# Exploring a nanobody interface with a RidA family protein

The target is a RidA family protein from Eubacteriales.

Target sequence: MITENYSVSFFGLDPRYYSIAIIGNIWNIAADKVYEETGIRISGEIQESYIVGQDDEELNNTIIFTIQSTRVPHEIANSTEYWNAYEAVLEEVRYRLGNPRMNLTVADINVTNFELI

Starting nanobody, numbered sequentially along the chain: EVQLLESGGGEVQPGGSLRLSCAASGFTVSTSKMHWYRQAPGKQREWVSTITFFGTIDYASSVKGRFTISRDNAKNTLYLQMSSLRAEDTAVYYCAKNGLDFETKEVQMYWGQGTLVTVKP

Structure prediction before any mutation:
Amino acid sequence: MITENYSVSFFGLDPRYYSIAIIGNIWNIAADKVYEETGIRISGEIQESYIVGQDDEELNNTIIFTIQSTRVPHEIANSTEYWNAYEAVLEEVRYRLGNPRMNLTVADINVTNFELI
Amino acid sequence: EVQLLESGGGEVQPGGSLRLSCAASGFTVSTSKMHWYRQAPGKQREWVSTITFFGTIDYASSVKGRFTISRDNAKNTLYLQMSSLRAEDTAVYYCAKNGLDFETKEVQMYWGQGTLVTVKP
Repeated sequence: MITENYSVSFFGLDPRYYSIAIIGNIWNIAADKVYEETGIRISGEIQESYIVGQDDEELNNTIIFTIQSTRVPHEIANSTEYWNAYEAVLEEVRYRLGNPRMNLTVADINVTNFELI
Repeated sequence: EVQLLESGGGEVQPGGSLRLSCAASGFTVSTSKMHWYRQAPGKQREWVSTITFFGTIDYASSVKGRFTISRDNAKNTLYLQMSSLRAEDTAVYYCAKNGLDFETKEVQMYWGQGTLVTVKP
């Protein structure tokens, strides 16, 4: 099944103060508000990542936080409405994190589900 | 398809007022980050105002206190109320929305065709 994967990375967050759990709570608050208005829940998988091989010495050898979200077409068939909800969640999360540097990667993916037999 | 259609421009005296409208289709205005931009003759397009999903509003310093951005959910329409208009406010005004191009995966701006505001002595 063809859909989109959205991957956002936030740079420069202090890992002494931010964790997967703290960022997850911030994401849930924003996603709940967007869901109340749109009926679209933007979920994500959060991971810590370690940057290597970067020319920017401020970022090289630092921890970043990455959140991946995939549109599930049978839940949300309209990719434009999913994107609008995603952007709203992302803007709110970024604001609550103090407007850190970020990048966003968007890719087409093919999802195949292997059900229990 | 995202479509944006501005209206309400016209000719006005200095100190006058106008209300611009941006009728939207293909998405919901009240759950989108929406912008007004303007382009004066011979100049680059400049940002005027933004309203976010959560209702945070911001203005360019040149218009703060004189312009008000708003939206009407029932009409799916974005507004710009302009008051205390000056000659330097003469421009084509555009409403705009961030969007994702699903072929290129680029975030880019969708624009309306614009509406002309002329402030004359």

All structures and binding changes here are computed predictions, with nothing measured in the lab.

## Round 1: F53Y/F54L/F102H

In the binder's CDR2, F53 rests against target V34, E37, T38 and A88, and F54 against target K33, V34 and E92. F102 in CDR3 touches target E4, S79 and T80.

Predicted binding is sharply reduced, so the starting design stays. The variant has no reliable placement on the target, and no single substitution can be blamed.

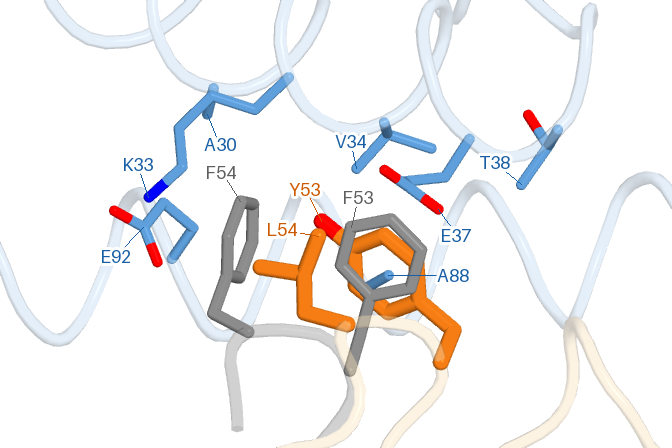
F53Y/F54L near target V34, E37, A88 and E92, with old side chains gray, new ones orange and target residues blue. In every panel, a dashed line is a polar contact in that particular model; the discussion ignores those that don't recur across predictions.

## Round 2: K33T/F54L/N98L

Binder K33, in CDR1, forms a salt bridge with target E91. Binder F54 touches target K33, V34 and E92, while N98 in CDR3 hydrogen-bonds to target E87.

Predicted affinity is much higher, and all three substitutions carry forward. The binder shifts: its T33 touches E91, L54 keeps the phenylalanine's partners, and L98 meets target W83 and E87. Binder T56 also gains a hydrogen bond to target E92. A shorter residue at 33 and a leucine against the tryptophan may allow a closer fit, though this round cannot separate their effects.

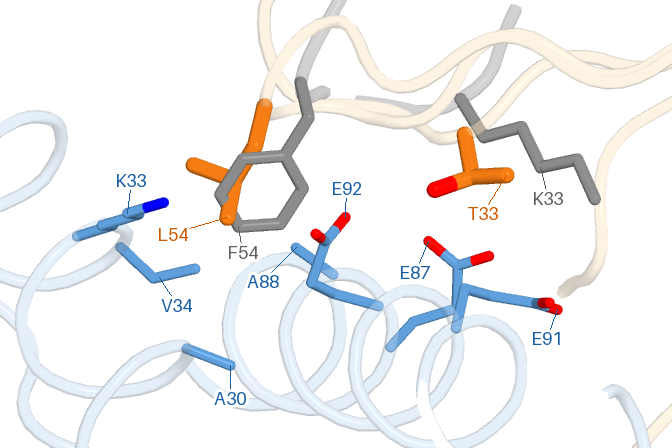
K33T/F54L beside target K33, V34, E91 and E92.

## Round 3: F102H

Binder F102 now lies against target S79, T80 and W83.

With histidine there, predicted binding is essentially unchanged, and phenylalanine stays. The new ring touches target T80 and W83 and hydrogen-bonds to T80, perhaps making up for some lost nonpolar contact.

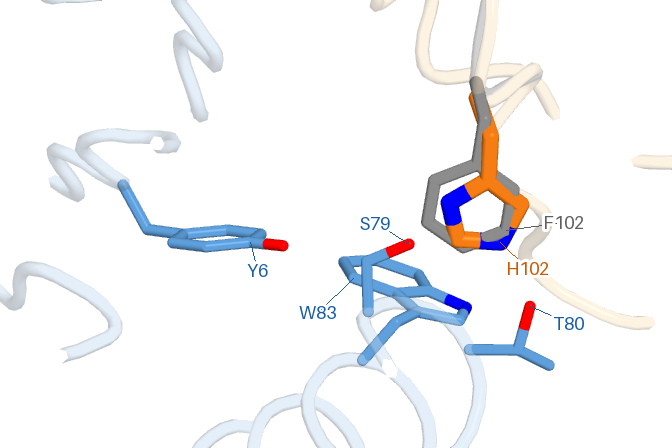
F102H beside target S79, T80 and W83.

## Round 4: T33R/T56K/D58K

Binder T33 touches target E91. In CDR2, T56 hydrogen-bonds to target E92, and both T56 and D58 contact target Y95.

Predicted affinity is far lower, and the set is dropped. Binder R33 forms a salt bridge with target E91, but K56 only grazes the surface and K58 finds no stable partner. Added positive charge might seem to suit this glutamate-rich helix, yet long side chains may fit it poorly.

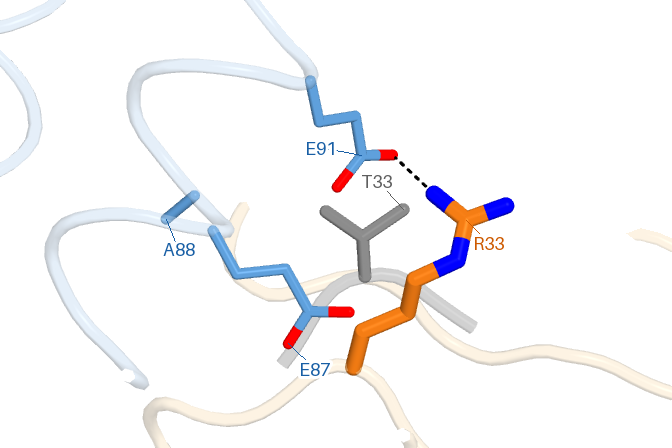
T33R near target E87, A88 and E91.

## Round 5: D58F

Binder D58 sits against target Y95, near the same acidic stretch of helix.

Phenylalanine improves predicted binding and joins the best design so far. It contacts target E92 and Y95, and the binder settles differently: its H35 reaches target E91, framework W47 meets target Y95, and its T33 moves to target E87. The gain plausibly comes from aromatic packing and the removal of a negative charge near glutamates.

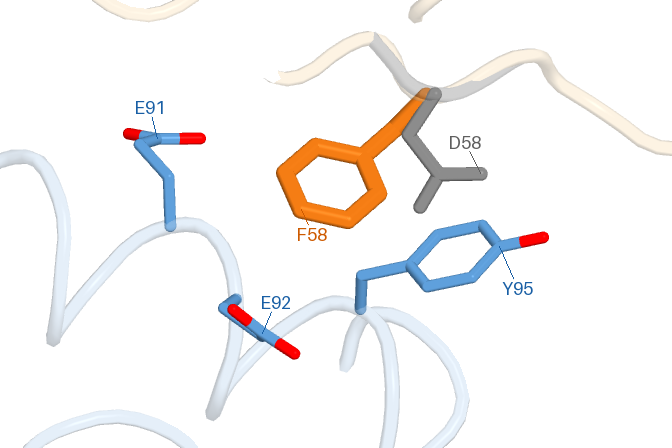
D58F with target E91, E92 and Y95, the old binder overlaid on the new pose.

## Round 6: F53H

In this pose, binder F53 covers target T38, N84, A85 and A88.

Predicted binding is reduced, so F53 remains. Histidine hydrogen-bonds to the backbone of target N84 but loses the threonine and alanines. This patch of methyl groups probably prefers a larger, less polar ring.

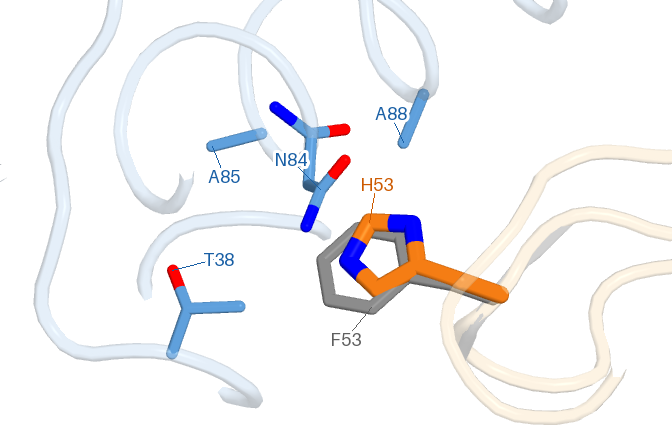
F53H against target T38, N84, A85 and A88.

## Round 7: T33K

Binder T33, now touching target E87, returns to its original lysine.

The result is much lower predicted affinity, and threonine is retained. The salt bridge to target E91 returns, but the binder shifts, pulling its H35 off E91 and its W47 off target Y95 and N99. Lysine seems to cost more in overall fit than its charge repays, suggesting that K33T contributed in round 2.

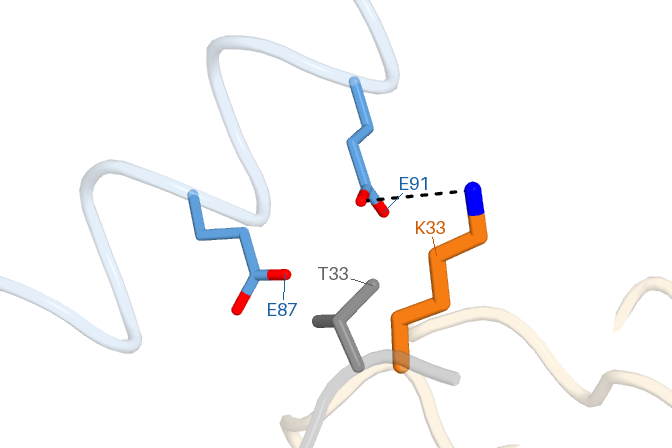
T33K beside target E87 and E91.

## Round 8: K105Y

K105 in CDR3 lies across target strand residues E4, V106, A107 and D108, forming a salt bridge with D108.

Predicted affinity stays about level, and the substitution is not kept. Tyrosine touches the same residues without the salt bridge, so covering this surface may matter as much as pairing charges.

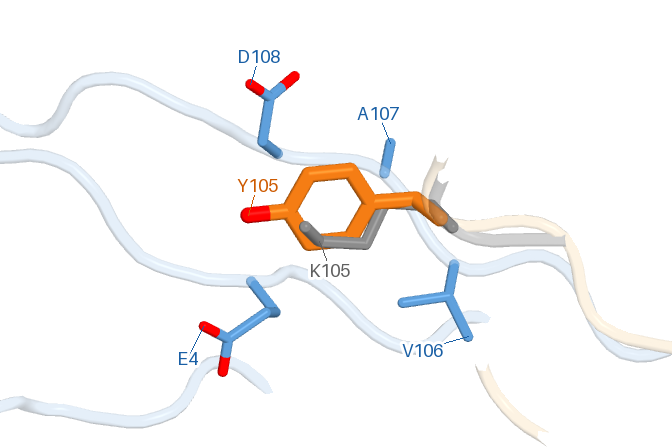
K105Y over target E4, V106, A107 and D108.

## Round 9: Y59L

Y59, in the binder's CDR2, only brushes target Y95.

Leucine leaves predicted binding about the same, and Y59 stays. The new side chain is just as peripheral, which likely explains the indifference.

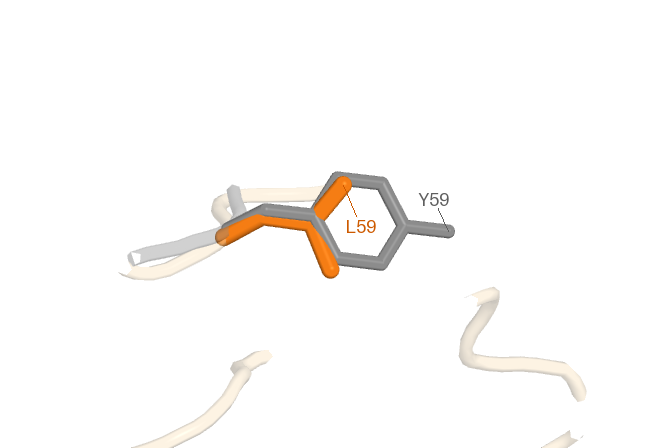
Y59L, with no target residue near enough to draw.

## Round 10: L54Q/F102A/V107D

Binder L54 contacts target V34, E37 and T38. In CDR3, F102 meets target S79, T80 and W83, and V107 meets target L104 and V106.

Together these substitutions greatly reduce predicted binding and are discarded. No dependable bound arrangement emerges. Stripping hydrophobic surface from several sites at once is a plausible cause, but each site's share is unknown.

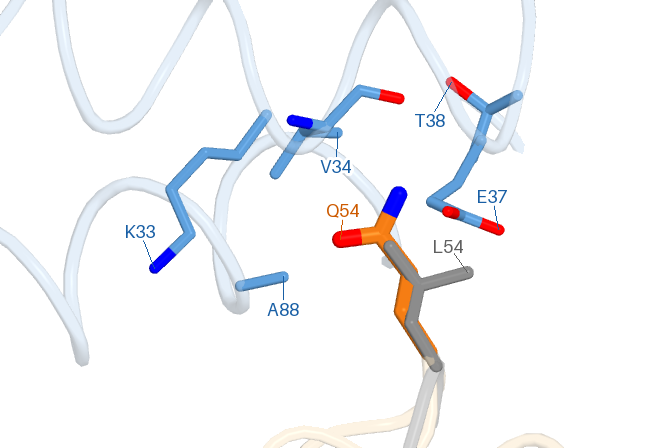
L54Q near target V34, E37 and T38, the variant overlaid on the earlier design's pose.

## Round 11: L100K

L100 in CDR3 nestles among target Y6, W83 and V106.

Predicted affinity is far lower with lysine, so leucine stays. Lysine still touches W83 and V106 and hydrogen-bonds to Y6, but binder T52 and K105 lose contacts. Placing a charge in this hydrophobic cluster probably carries a desolvation cost that the hydrogen bond cannot cover.

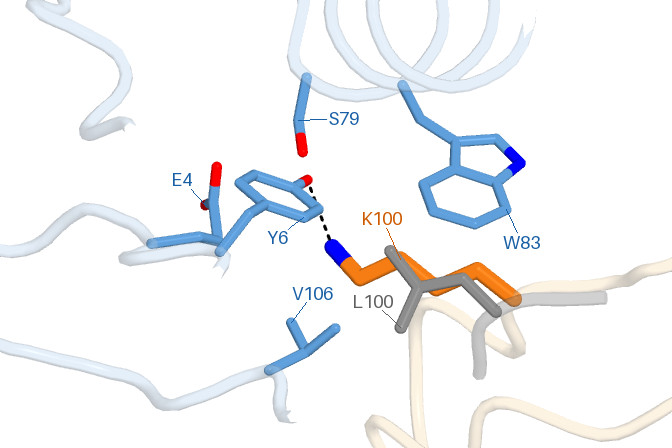
L100K among target Y6, W83 and V106.

## Round 12: T52L/F53H/L100Q

In CDR2, T52 touches target A88, and F53 covers target T38, N84, A85 and A88. Binder L100 sits against target Y6, W83 and V106.

Predicted binding is strongly reduced, and none is kept. Binder L52 contacts target E91 and E92 instead, while H53 hardly reaches its patch. Binder Q100 hydrogen-bonds to target Y6 but loses V106. Polar groups replacing nonpolar packing may again be responsible, as suggested by rounds 6 and 11; the effect of T52L is unresolved.

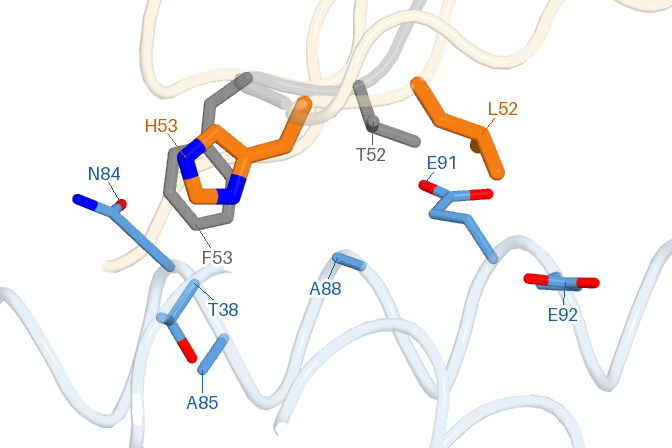
T52L/F53H near target N84, A88, E91 and E92.

## Round 13: L54Y

Binder L54 leans on the target helix carrying V34, E37 and T38.

Tyrosine lowers predicted affinity and is set aside. It touches target K33, V34, E37 and A88 and hydrogen-bonds to E92, while giving up T38. These contacts do not clearly explain the decline.

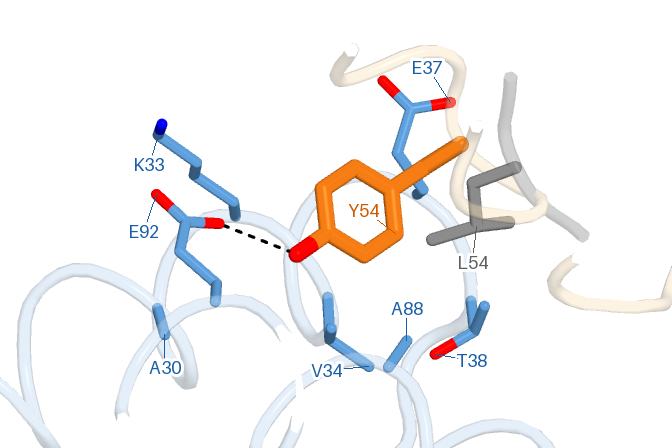
L54Y among target K33, V34, E37, T38, A88 and E92.

## Round 14: T33H

Binder T33, next to target E87, becomes histidine.

Predicted binding is heavily reduced, leaving threonine in place. Histidine contacts target E91 and E92 and hydrogen-bonds to the E92 backbone. As with lysine, the pose shifts and binder H35 and W47 lose their partners, which points to size more than charge.

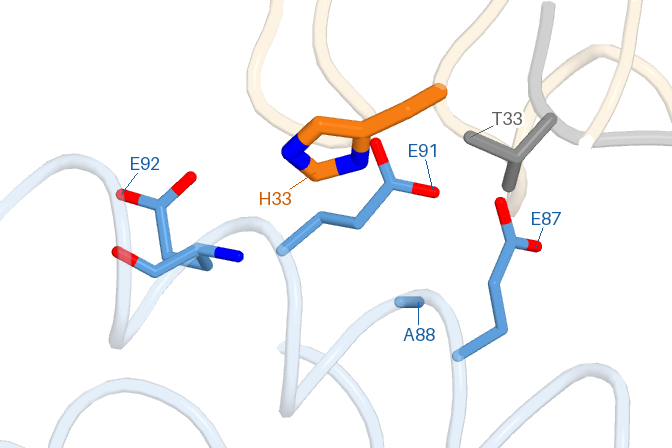
T33H near target E87, E91 and E92.

## Round 15: T33R

Arginine replaces binder T33 at its contact with target E87, this time as a lone substitution.

Predicted affinity is much lower, and T33 stays. Arginine forms a salt bridge with target E91, but the binder moves and the same H35 and W47 contacts disappear. Every larger residue tried here appears to obstruct the favored pose.

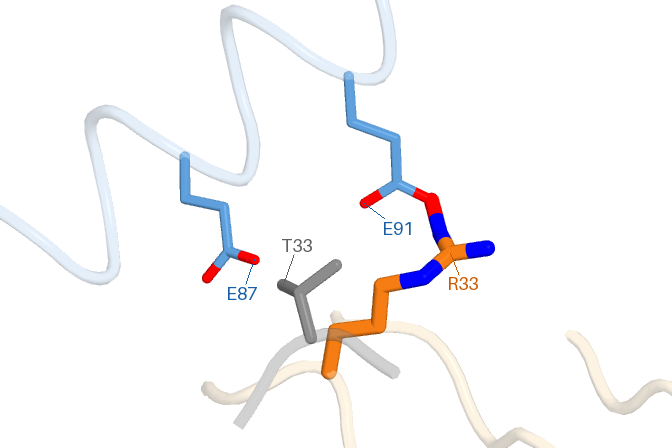
T33R beside target E87 and E91.

## Round 16: F53Y

Binder F53, against target T38, N84, A85 and A88, gains a hydroxyl group.

Predicted binding is improved, and the substitution is kept. Tyrosine stays on N84, A85 and A88 but leaves T38. It preserves the alanine packing that histidine lost, although the contacts do not show why it surpasses phenylalanine. F53Y was also part of round 1, a reminder that a combination on another background says little about one substitution.

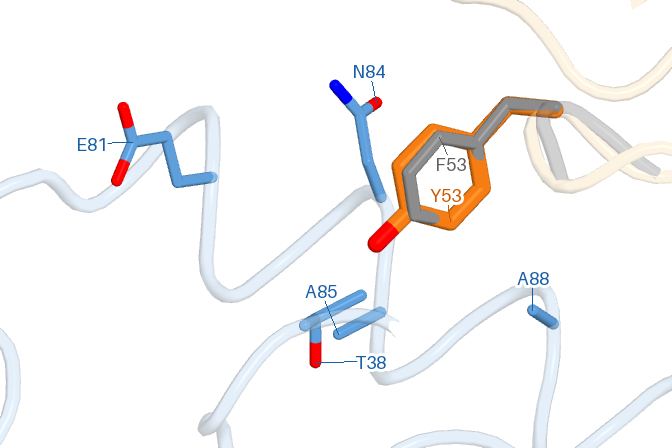
F53Y near target T38, E81, N84, A85 and A88.

## What this target wants from a binder

The best design overall comes from round 16 and carries K33T/F53Y/F54L/D58F/N98L. Its interface is confidently modelled, and its predicted affinity is much higher than at the start.

Final sequence: EVQLLESGGGEVQPGGSLRLSCAASGFTVSTSTMHWYRQAPGKQREWVSTITYLGTIFYASSVKGRFTISRDNAKNTLYLQMSSLRAEDTAVYYCAKLGLDFETKEVQMYWGQGTLVTVKP

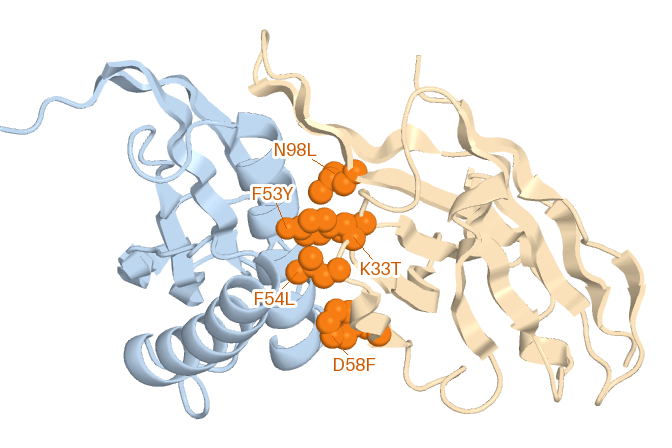
The final complex, with the target pale blue, the binder pale orange and substituted side chains as orange spheres.

The predictions favor nonpolar and aromatic packing, even along the target's acidic helix. That means tyrosine at binder position 53 over target N84, A85 and A88, leucine at 54 against target V34, E37 and T38, and phenylalanine at 58 alongside binder W47 on target Y95. A small threonine at binder position 33 appears to permit this arrangement.

In CDR3, the favored design places L98, L100 and F102 around target W83, and V107 against target L104 and V106. Binder position 100 does best with its hydrophobic leucine, whereas 102 tolerates histidine, 105 tyrosine and the peripheral 59 leucine.

On the binder, the predictions disfavor lysine, arginine or histidine at 33, histidine at 53, tyrosine at 54 and lysine at 100. Each offers a salt bridge or hydrogen bond yet lowers predicted affinity, so a new polar contact is worth weighing against the packing it displaces.